The binder covered a patch of strands and neighboring loops on a bacterial YdhG-like domain-containing protein, a surface that mixes aromatic rings, glycines and charged side chains. The binder was a nanobody (VHH) of 122 residues, and it met this patch with all three CDR loops and part of its framework.

Target sequence: MTTMDDLSRIADEVKALAKEIEPGLAFEPKYGGEVMVPDPEAPKAFVGGVFVYKDHVSVEFSQGAELEDPKGHLEGKGKARRHLKLHATDDIEGKDLASFLRQVLR

Starting nanobody sequence: QVQLQESGGGLVQPGGSLRLSCAASGYTKDLDNMNWVRQAPGEGREWVSGINFVLNKTYYADSVKGRFTIARDNVKNTLYLLMDSLKSDDTAVYYCARLDPMDIDDGDGTYWGQGTQVTVSS

Predicted complex (target, then binder):
């Protein structure tokens, strides 16, 4: 069973990793979570977000369909949006989150 | 299946206050977030405020921060938006919604109420 503290830890680690990759990245509140804003002067041009659900943290990628995903970790039915579901901190490395963040943020 | 119904809208003068309510019914046990979204005539939808029930954390758009307060009554399954210091720019239809950030416009997990009109007029 994933606790609230576990989910918060996953979300914090996701944000820390994203800030490590792009130090100028801002997180803005939207949709009950936080969206990733590479240019704080253009907050409507967010590239994804971090959202906490009951049993996982979802990392969303606004143009996720364009990302290279050779192991098929990304999920989603939309035309452009994809997400990565993280149930534990081990999933951060195990599902290649850093690879997706580097593609989106660089 | 979740059903959402807003109420509490109306006509108010600038500087006035209103409290919007959103009653949730049906299978509400697994709700993880609720939001207020507004749409002014001829404009797109604007996210206003949200609450994440998993983290017990509230969020506000910059345009309403400090003036609006989102709150929940867990016993009644009712979401509130307390609106103070209302401005003419706040005039809109206000919707409560459970949003799926993946598919806000098209998502299977997105549920909308029917909306309640708020009009701020001098």
């Amino acid at each position: 069973m994933t606790t609230m503290d576990d989910l918060s830890r996953i979300a914090d680690e996701v944000k820390a990793l994203a800030k490590e990759i792009e130090p100028g990245l801002a997180f803005e509140p939207k949709y009950g979570g936080e969206v990733m804003v590479p240019d704080p002067e253009a907050p409507k041009a967010f590239v994804g977000g971090v959202f906490v659900y009951k049993d996982h943290v979802s990392v969303e990628f606004s143009q996720g369909a364009e990302l290279e995903d050779p192991k098929g970790h990304l999920e989603g039915k939309g035309k452009a949006r994809r997400h990565l579901k993280l149930h534990a901190t081990d999933d951060i490395e195990g599902k290649d989150l850093a690879s997706f963040l580097r593609q989106v943020l660089r | 299946q979740v059903q959402l119904q807003e109420s509490g809208g109306g006509l108010v003068q600038p500087g006035g206050s209103l409290r919007l309510s959103c009653a949730a019914s049906g299978y509400t046990k697994d709700l993880d977030n609720m939001n207020w979204v507004r749409q002014a005539p001829g404009e797109g939808r604007e996210w206003v405020s949200g609450i994440n029930f998993v983290l017990n954390k509230t969020y506000y758009a910059d345009s309403v921060k400090g003036r609006f307060t989102i709150a929940r009554d867990n016993v009644k399954n009712t979401l509130y938006l307390l609106m103070d210091s209302l401005k003419s720019d706040d005039t809109a239809v206000y919707y409560c919604a459970r949003l799926d950030p993946m598919d806000i416009d098209d998502g299977d997990g997105t549920y909308w109420g029917q909306g309640t009109q708020v009009t701020v007029s001098s």

All structures and binding changes here were predicted by a computational model, and none was measured. Residues are numbered sequentially along each chain, without an antibody numbering scheme. Each variant was built on and compared with the current lead, initially the starting nanobody.

## Variant 1: D30K and D32N

The verdict on D30K with D32N was reduced predicted binding. In the lead's CDR1, Asp30 formed a salt bridge with target Lys54, and Asp32 rested against target Tyr53. The variant could not be placed reliably, so its contacts were unknown. Removing two negative charges and adding a positive one near the target's lysine may have been unfavorable, but the two substitutions' effects could not be separated.

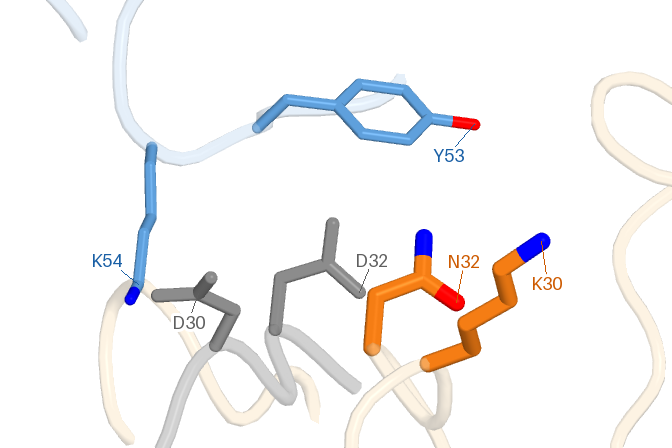
D30K and D32N near target Tyr53 and Lys54, with old side chains in gray, new ones in orange and target residues in blue. Only one of the repeated predictions is pictured each time, with dashes for its possible hydrogen bonds; the text counts only contacts that most of the models share.

## Variant 2: N52F and L99N

Introducing N52F and L99N gave a steep decline in modelled binding. Asn52 in CDR2 had made a hydrogen bond to the backbone of target Val52, while Leu99 in CDR3 lay against target Tyr31. No dependable binding geometry emerged. A phenylalanine side chain cannot make that hydrogen bond, and asparagine offers an aromatic ring little nonpolar surface, so either change could have contributed.

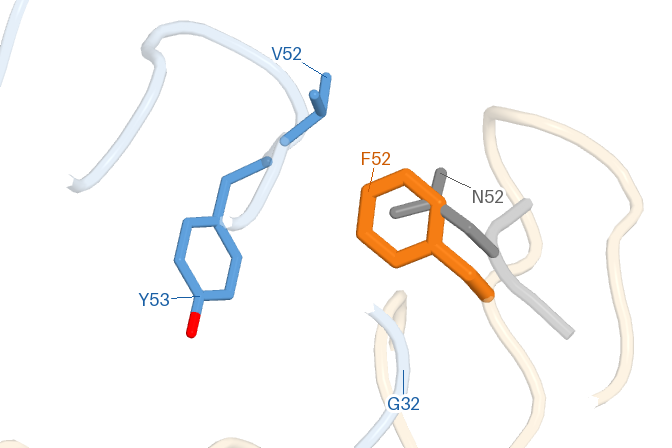
N52F beside target Gly32, Val52 and Tyr53.

## Variant 3: N52I and Y59N

The variant carrying N52I and Y59N was predicted to bind less strongly. Both substitutions fell in CDR2, removing the amide that bonded to target Val52 and the ring that covered target Pro29, Gly32 and Gly33. Glycines leave the backbone exposed, which plausibly suits a flat tyrosine. With no trustworthy model of the new complex, the loss could not be assigned to either position.

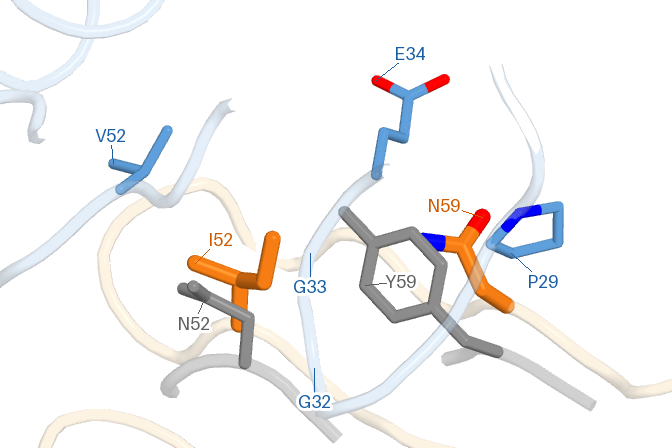
N52I and Y59N with target Pro29, Gly32, Gly33, Glu34 and Val52.

## Variant 4: V54F

Relative to the current lead, V54F weakened the computed association with the target. Val54 in CDR2 had nestled against target Tyr53 and Lys54. Phenylalanine is also nonpolar but much larger, so crowding was a possible cause, although the variant's placement was too uncertain to confirm it.

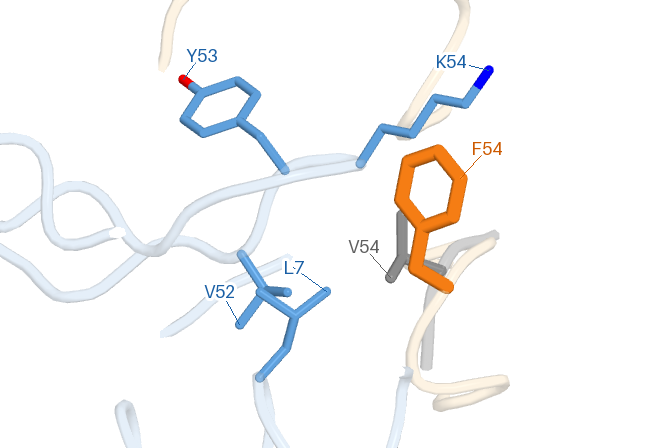
V54F among target Leu7, Val52, Tyr53 and Lys54.

## Variant 5: N52Y and L55Y

The variant assessed here combined N52Y and L55Y, and its predicted binding was far weaker than the current lead's. Both CDR2 residues had engaged target Val52, Asn52 through its hydrogen bond and Leu55 through packing. Two bulky rings may not have fitted around that one target residue, but the prediction settled on no clear arrangement.

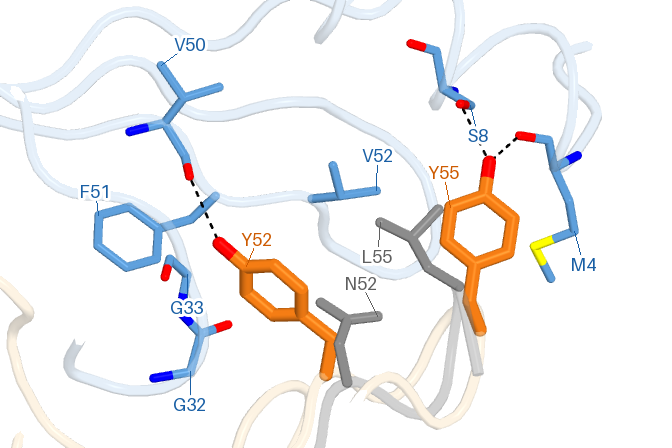
N52Y and L55Y with nearby target residues, including Met4, Ser8, Phe51 and Val52.

## Variant 6: M102D

M102D, within the binder's CDR3, had a roughly neutral influence on predicted binding. Met102 had touched target Glu60 and His83 and bonded through its backbone to target Arg81. The aspartate kept contact with His83 and formed a hydrogen bond to it, but brought a negative charge close to Glu60. Gains and costs may have cancelled, and the lead kept its methionine.

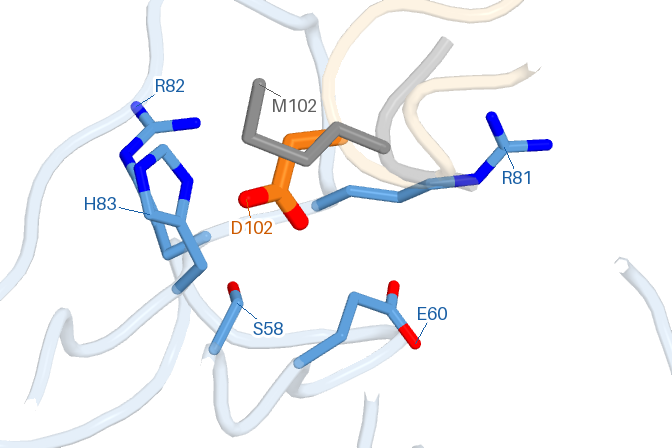
M102D near target Ser58, Glu60, Arg81, Arg82 and His83.

## Variant 7: N52L

The verdict on N52L was sharply reduced binding in the model. This substitution isolated the binder's Asn52, and it was enough to leave the complex without a reliable structure. Leucine is close to asparagine in size, but its side chain cannot form hydrogen bonds. That pointed to the lost bond with the backbone of target Val52, more than to bulk.

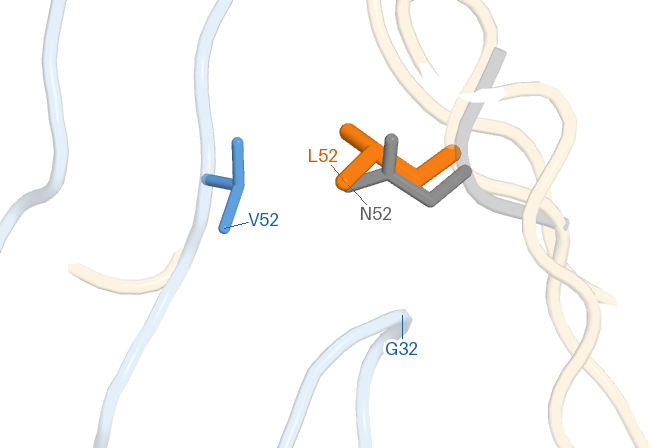
N52L beside target Gly32 and Val52.

## Variant 8: L99F

Introducing L99F gave no appreciable shift in expected binding. Phenylalanine in CDR3 leaned on target Tyr31 as leucine had, suggesting that either nonpolar side chain served. Elsewhere, binder Asp62 no longer sat near the like charge of target Glu28, with no evident benefit. The starting nanobody remained the lead.

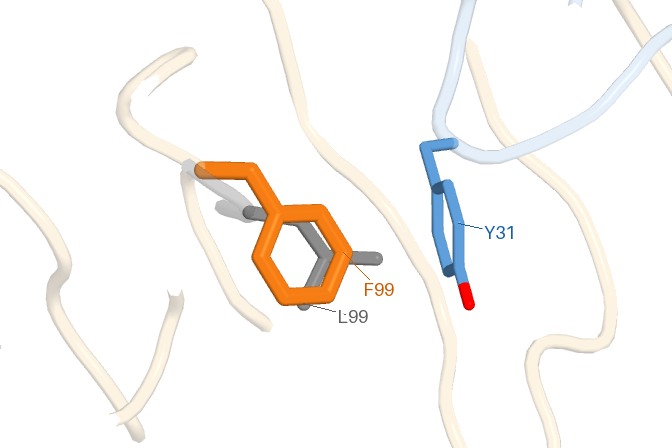
L99F next to target Tyr31.

## Variant 9: P101M

The P101M variant probably bound more strongly, going by the prediction. Pro101 in CDR3 had contacted only target Phe51, whereas methionine also reached target Tyr31 and Glu60, and its backbone formed a hydrogen bond to target Tyr53. Binder Leu55 additionally met target Ser8. A long, flexible side chain can adapt to aromatic rings, and replacing proline frees a backbone NH, so both side chain and backbone may have helped. This variant became the current lead.

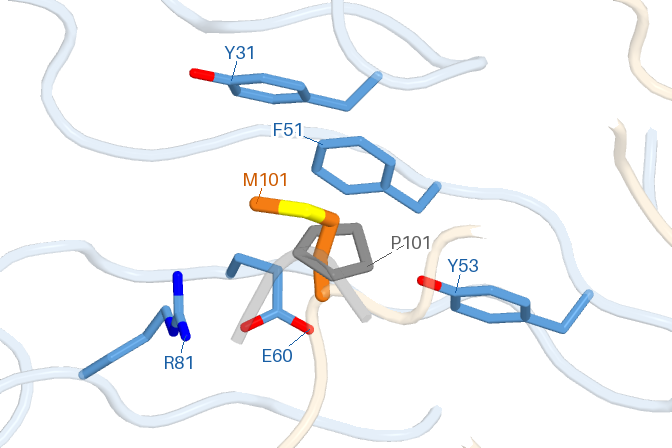
P101M with target Tyr31, Phe51, Tyr53, Glu60 and Arg81.

## Variant 10: N52D

Relative to the current lead, N52D greatly weakened the predicted association. Aspartate has nearly the shape of asparagine, but carries a charge and lacks the amide's hydrogen bond donor. No credible complex was obtained. A reasonable inference was that binder Asn52 donated its bond to a backbone carbonyl of target Val52, which a carboxylate would repel.

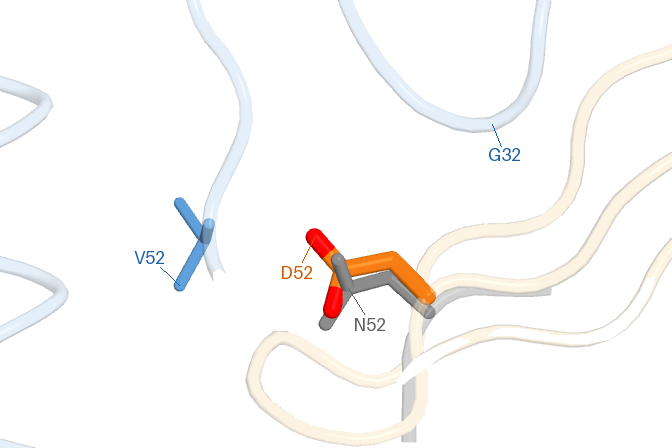
N52D beside target Gly32 and Val52.

## Variant 11: N33I

Next assessed was N33I, whose computed binding was stronger than the current lead's. Asn33 in CDR1 had only grazed target Tyr53, while isoleucine settled against target Gly32, Phe51 and Tyr53. A nonpolar side chain presumably suited these rings better than an amide did.

Other contacts shifted too. Binder Asp32 gained a salt bridge with target Lys54 and binder Asn35 a hydrogen bond to the backbone of target Tyr31, while CDR2 gave up some packing against target Val52 and Ser8. N33I was carried forward with P101M.

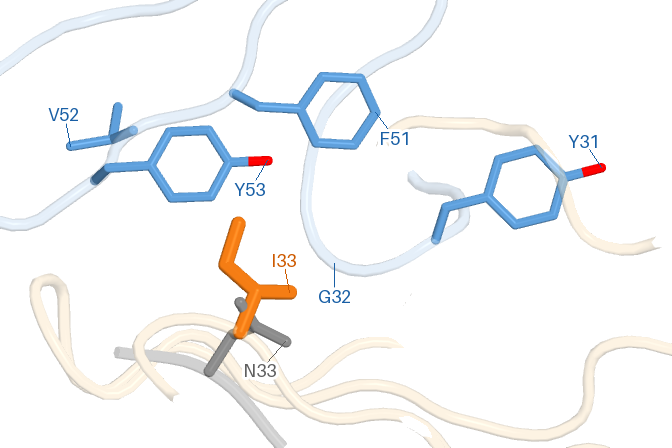
N33I among target Tyr31, Gly32, Phe51, Val52 and Tyr53.

## Variant 12: I33V

I33V, within the binder's CDR1, disfavored modelled binding. Valine, one carbon smaller, still touched target Gly32 and Tyr53 but fell short of target Phe51. Reaching that ring therefore appeared to matter, beyond simply being nonpolar. The lead retained Ile33.

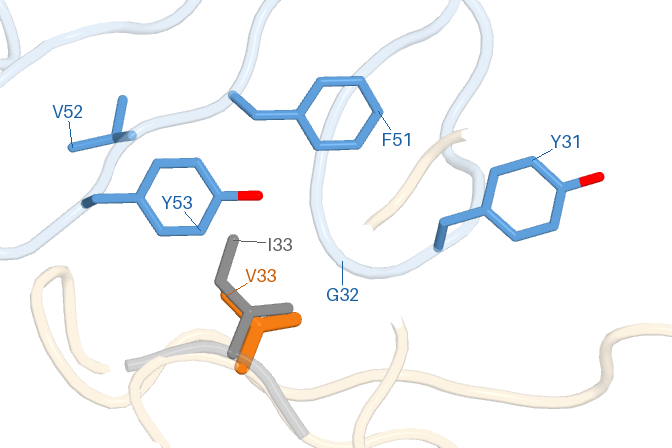
I33V with target Tyr31, Gly32, Phe51, Val52 and Tyr53.

## Variant 13: D30Q

The verdict on D30Q was essentially unchanged predicted binding. The CDR1 salt bridge with target Lys54 gave way to a glancing contact, and binder Met102 lost its packing against target Arg81. This bridge thus seemed dispensable, as ion pairs exposed to water often are. Its loss alone was unlikely to explain variant 1. The substitution was not kept.

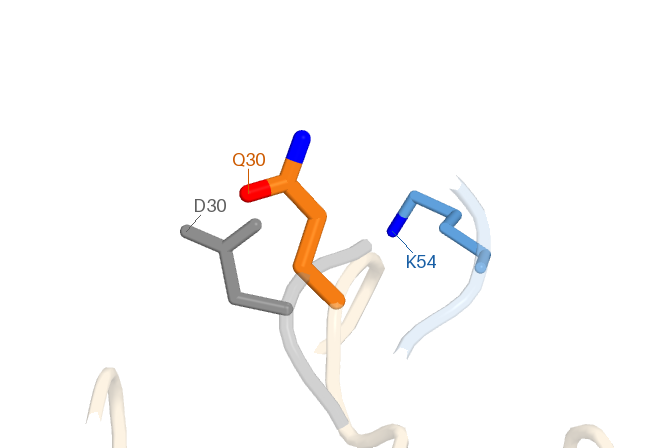
D30Q next to target Lys54.

## Variant 14: D32E and I104L

Introducing D32E and I104L left computed binding about where it was. In CDR1, Glu32 preserved the packing against target Tyr53 and Lys54 and the hydrogen bond to that lysine's backbone, though not the salt bridge. In CDR3, Leu104 lay against target Tyr31 as isoleucine had. The conservative pair appeared to be tolerated, and the lead stayed the same.

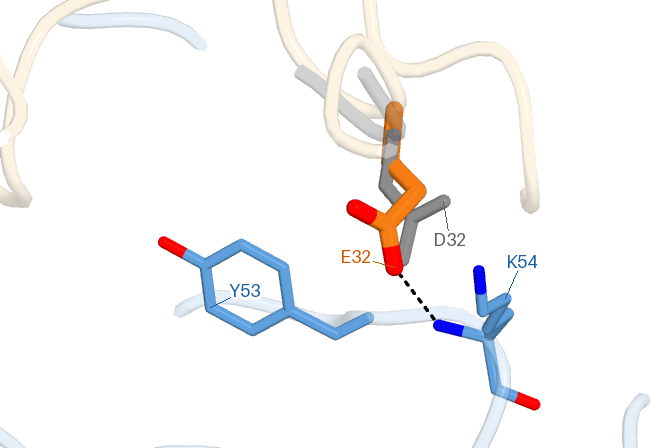
D32E beside target Tyr53 and Lys54.

## Variant 15: D103W and T110I

The variant with D103W and T110I, both in CDR3, was expected to bind more strongly. Asp103 had touched target Arg81 and formed a salt bridge with it. Tryptophan gave up the bridge but spread across target Tyr31, Phe46, Gly48, Phe51, Glu60, Ser62 and Arg81, and made a hydrogen bond to Ser62. Its broad ring and polar NH plausibly matched this aromatic site with polar neighbors.

Binder Leu99 gained contact with target Phe51, while binder Met101 withdrew from target Glu60, and binder Met102 from target Phe46 and Gly48. Binder position 110 made no consistent contact before or after, so tryptophan was the likelier cause, though it was not tested alone. Both substitutions entered the current lead.

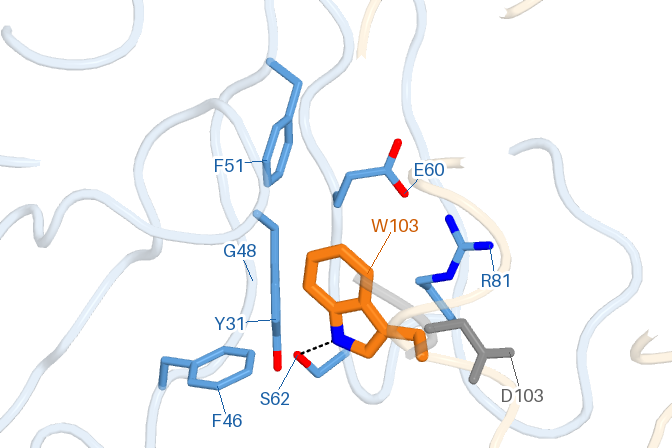
D103W among target Tyr31, Phe46, Gly48, Phe51, Glu60, Ser62 and Arg81.

## Variant 16: F53L and W103D

Relative to the current lead, F53L with W103D weakened the modelled association. Binder position 53, in CDR2, had no lasting contact with the target as either residue. Aspartate at binder position 103 lost all of the tryptophan's contacts, and a salt bridge gained between binder Asp30 and target Lys54 did not compensate. Since the binder still carried Ile110, this supported a role for Trp103, although an indirect effect of F53L could not be excluded. Neither substitution was kept.

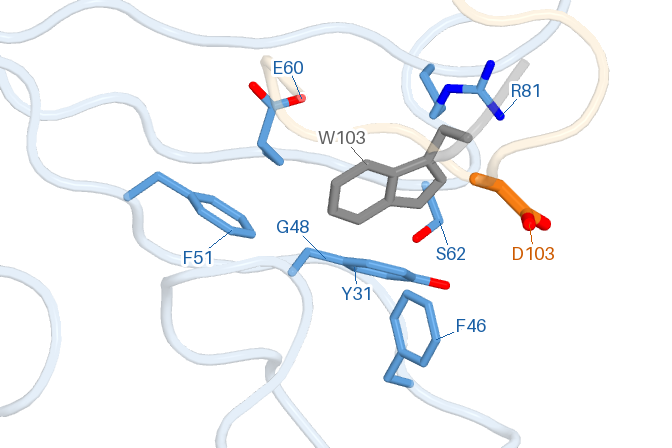
W103D with target Tyr31, Phe46, Gly48, Phe51, Glu60, Ser62 and Arg81.

## The final design and what the target favors

The best design overall was variant 15, carrying N33I, P101M, D103W and T110I. Its predicted binding was far better than the starting nanobody's, and its interface was modelled with moderate confidence.

Final nanobody sequence: QVQLQESGGGLVQPGGSLRLSCAASGYTKDLDIMNWVRQAPGEGREWVSGINFVLNKTYYADSVKGRFTIARDNVKNTLYLLMDSLKSDDTAVYYCARLDMMWIDDGDGIYWGQGTQVTVSS

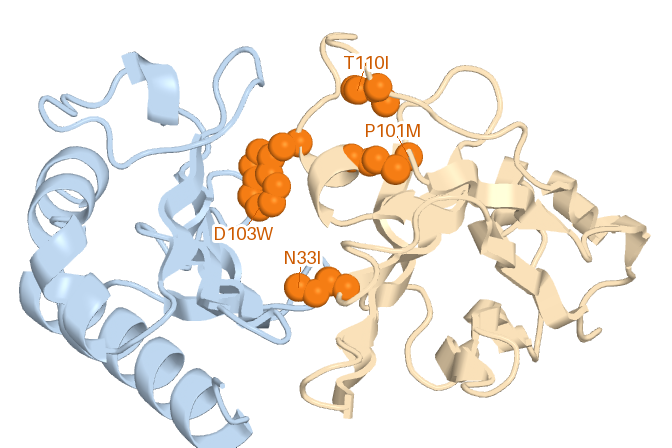
The whole final complex, with the target in pale blue, the binder in pale orange and the side chains that differ from the start as orange spheres.

The predictions favored nonpolar coverage of the target's aromatic residues Tyr31, Phe46, Phe51 and Tyr53. On the binder, that meant tryptophan at 103, isoleucine at 33 to reach target Phe51, and leucine or phenylalanine at 99. Methionine was preferred to proline at binder position 101, although it was not among the final model's main contacts.

They also favored keeping binder Asn52 for its hydrogen bond to the backbone of target Val52, since every variant that replaced it fared worse. Compact valine suited binder position 54. The binder's Asp32 and Asn35 supplied further bonds to the target backbone, and its Trp47, Leu55 and Tyr59 added packing, though none of these was varied alone.

The changes to avoid, according to the predictions, were replacing the binder's Asn52 even with a similar shape, putting a bulky ring at 54, shortening Ile33 and, probably, removing Trp103 or making CDR1 more positive near target Lys54. Individual salt bridges appeared to count for less than close nonpolar packing and a well-placed hydrogen bond to the target's backbone.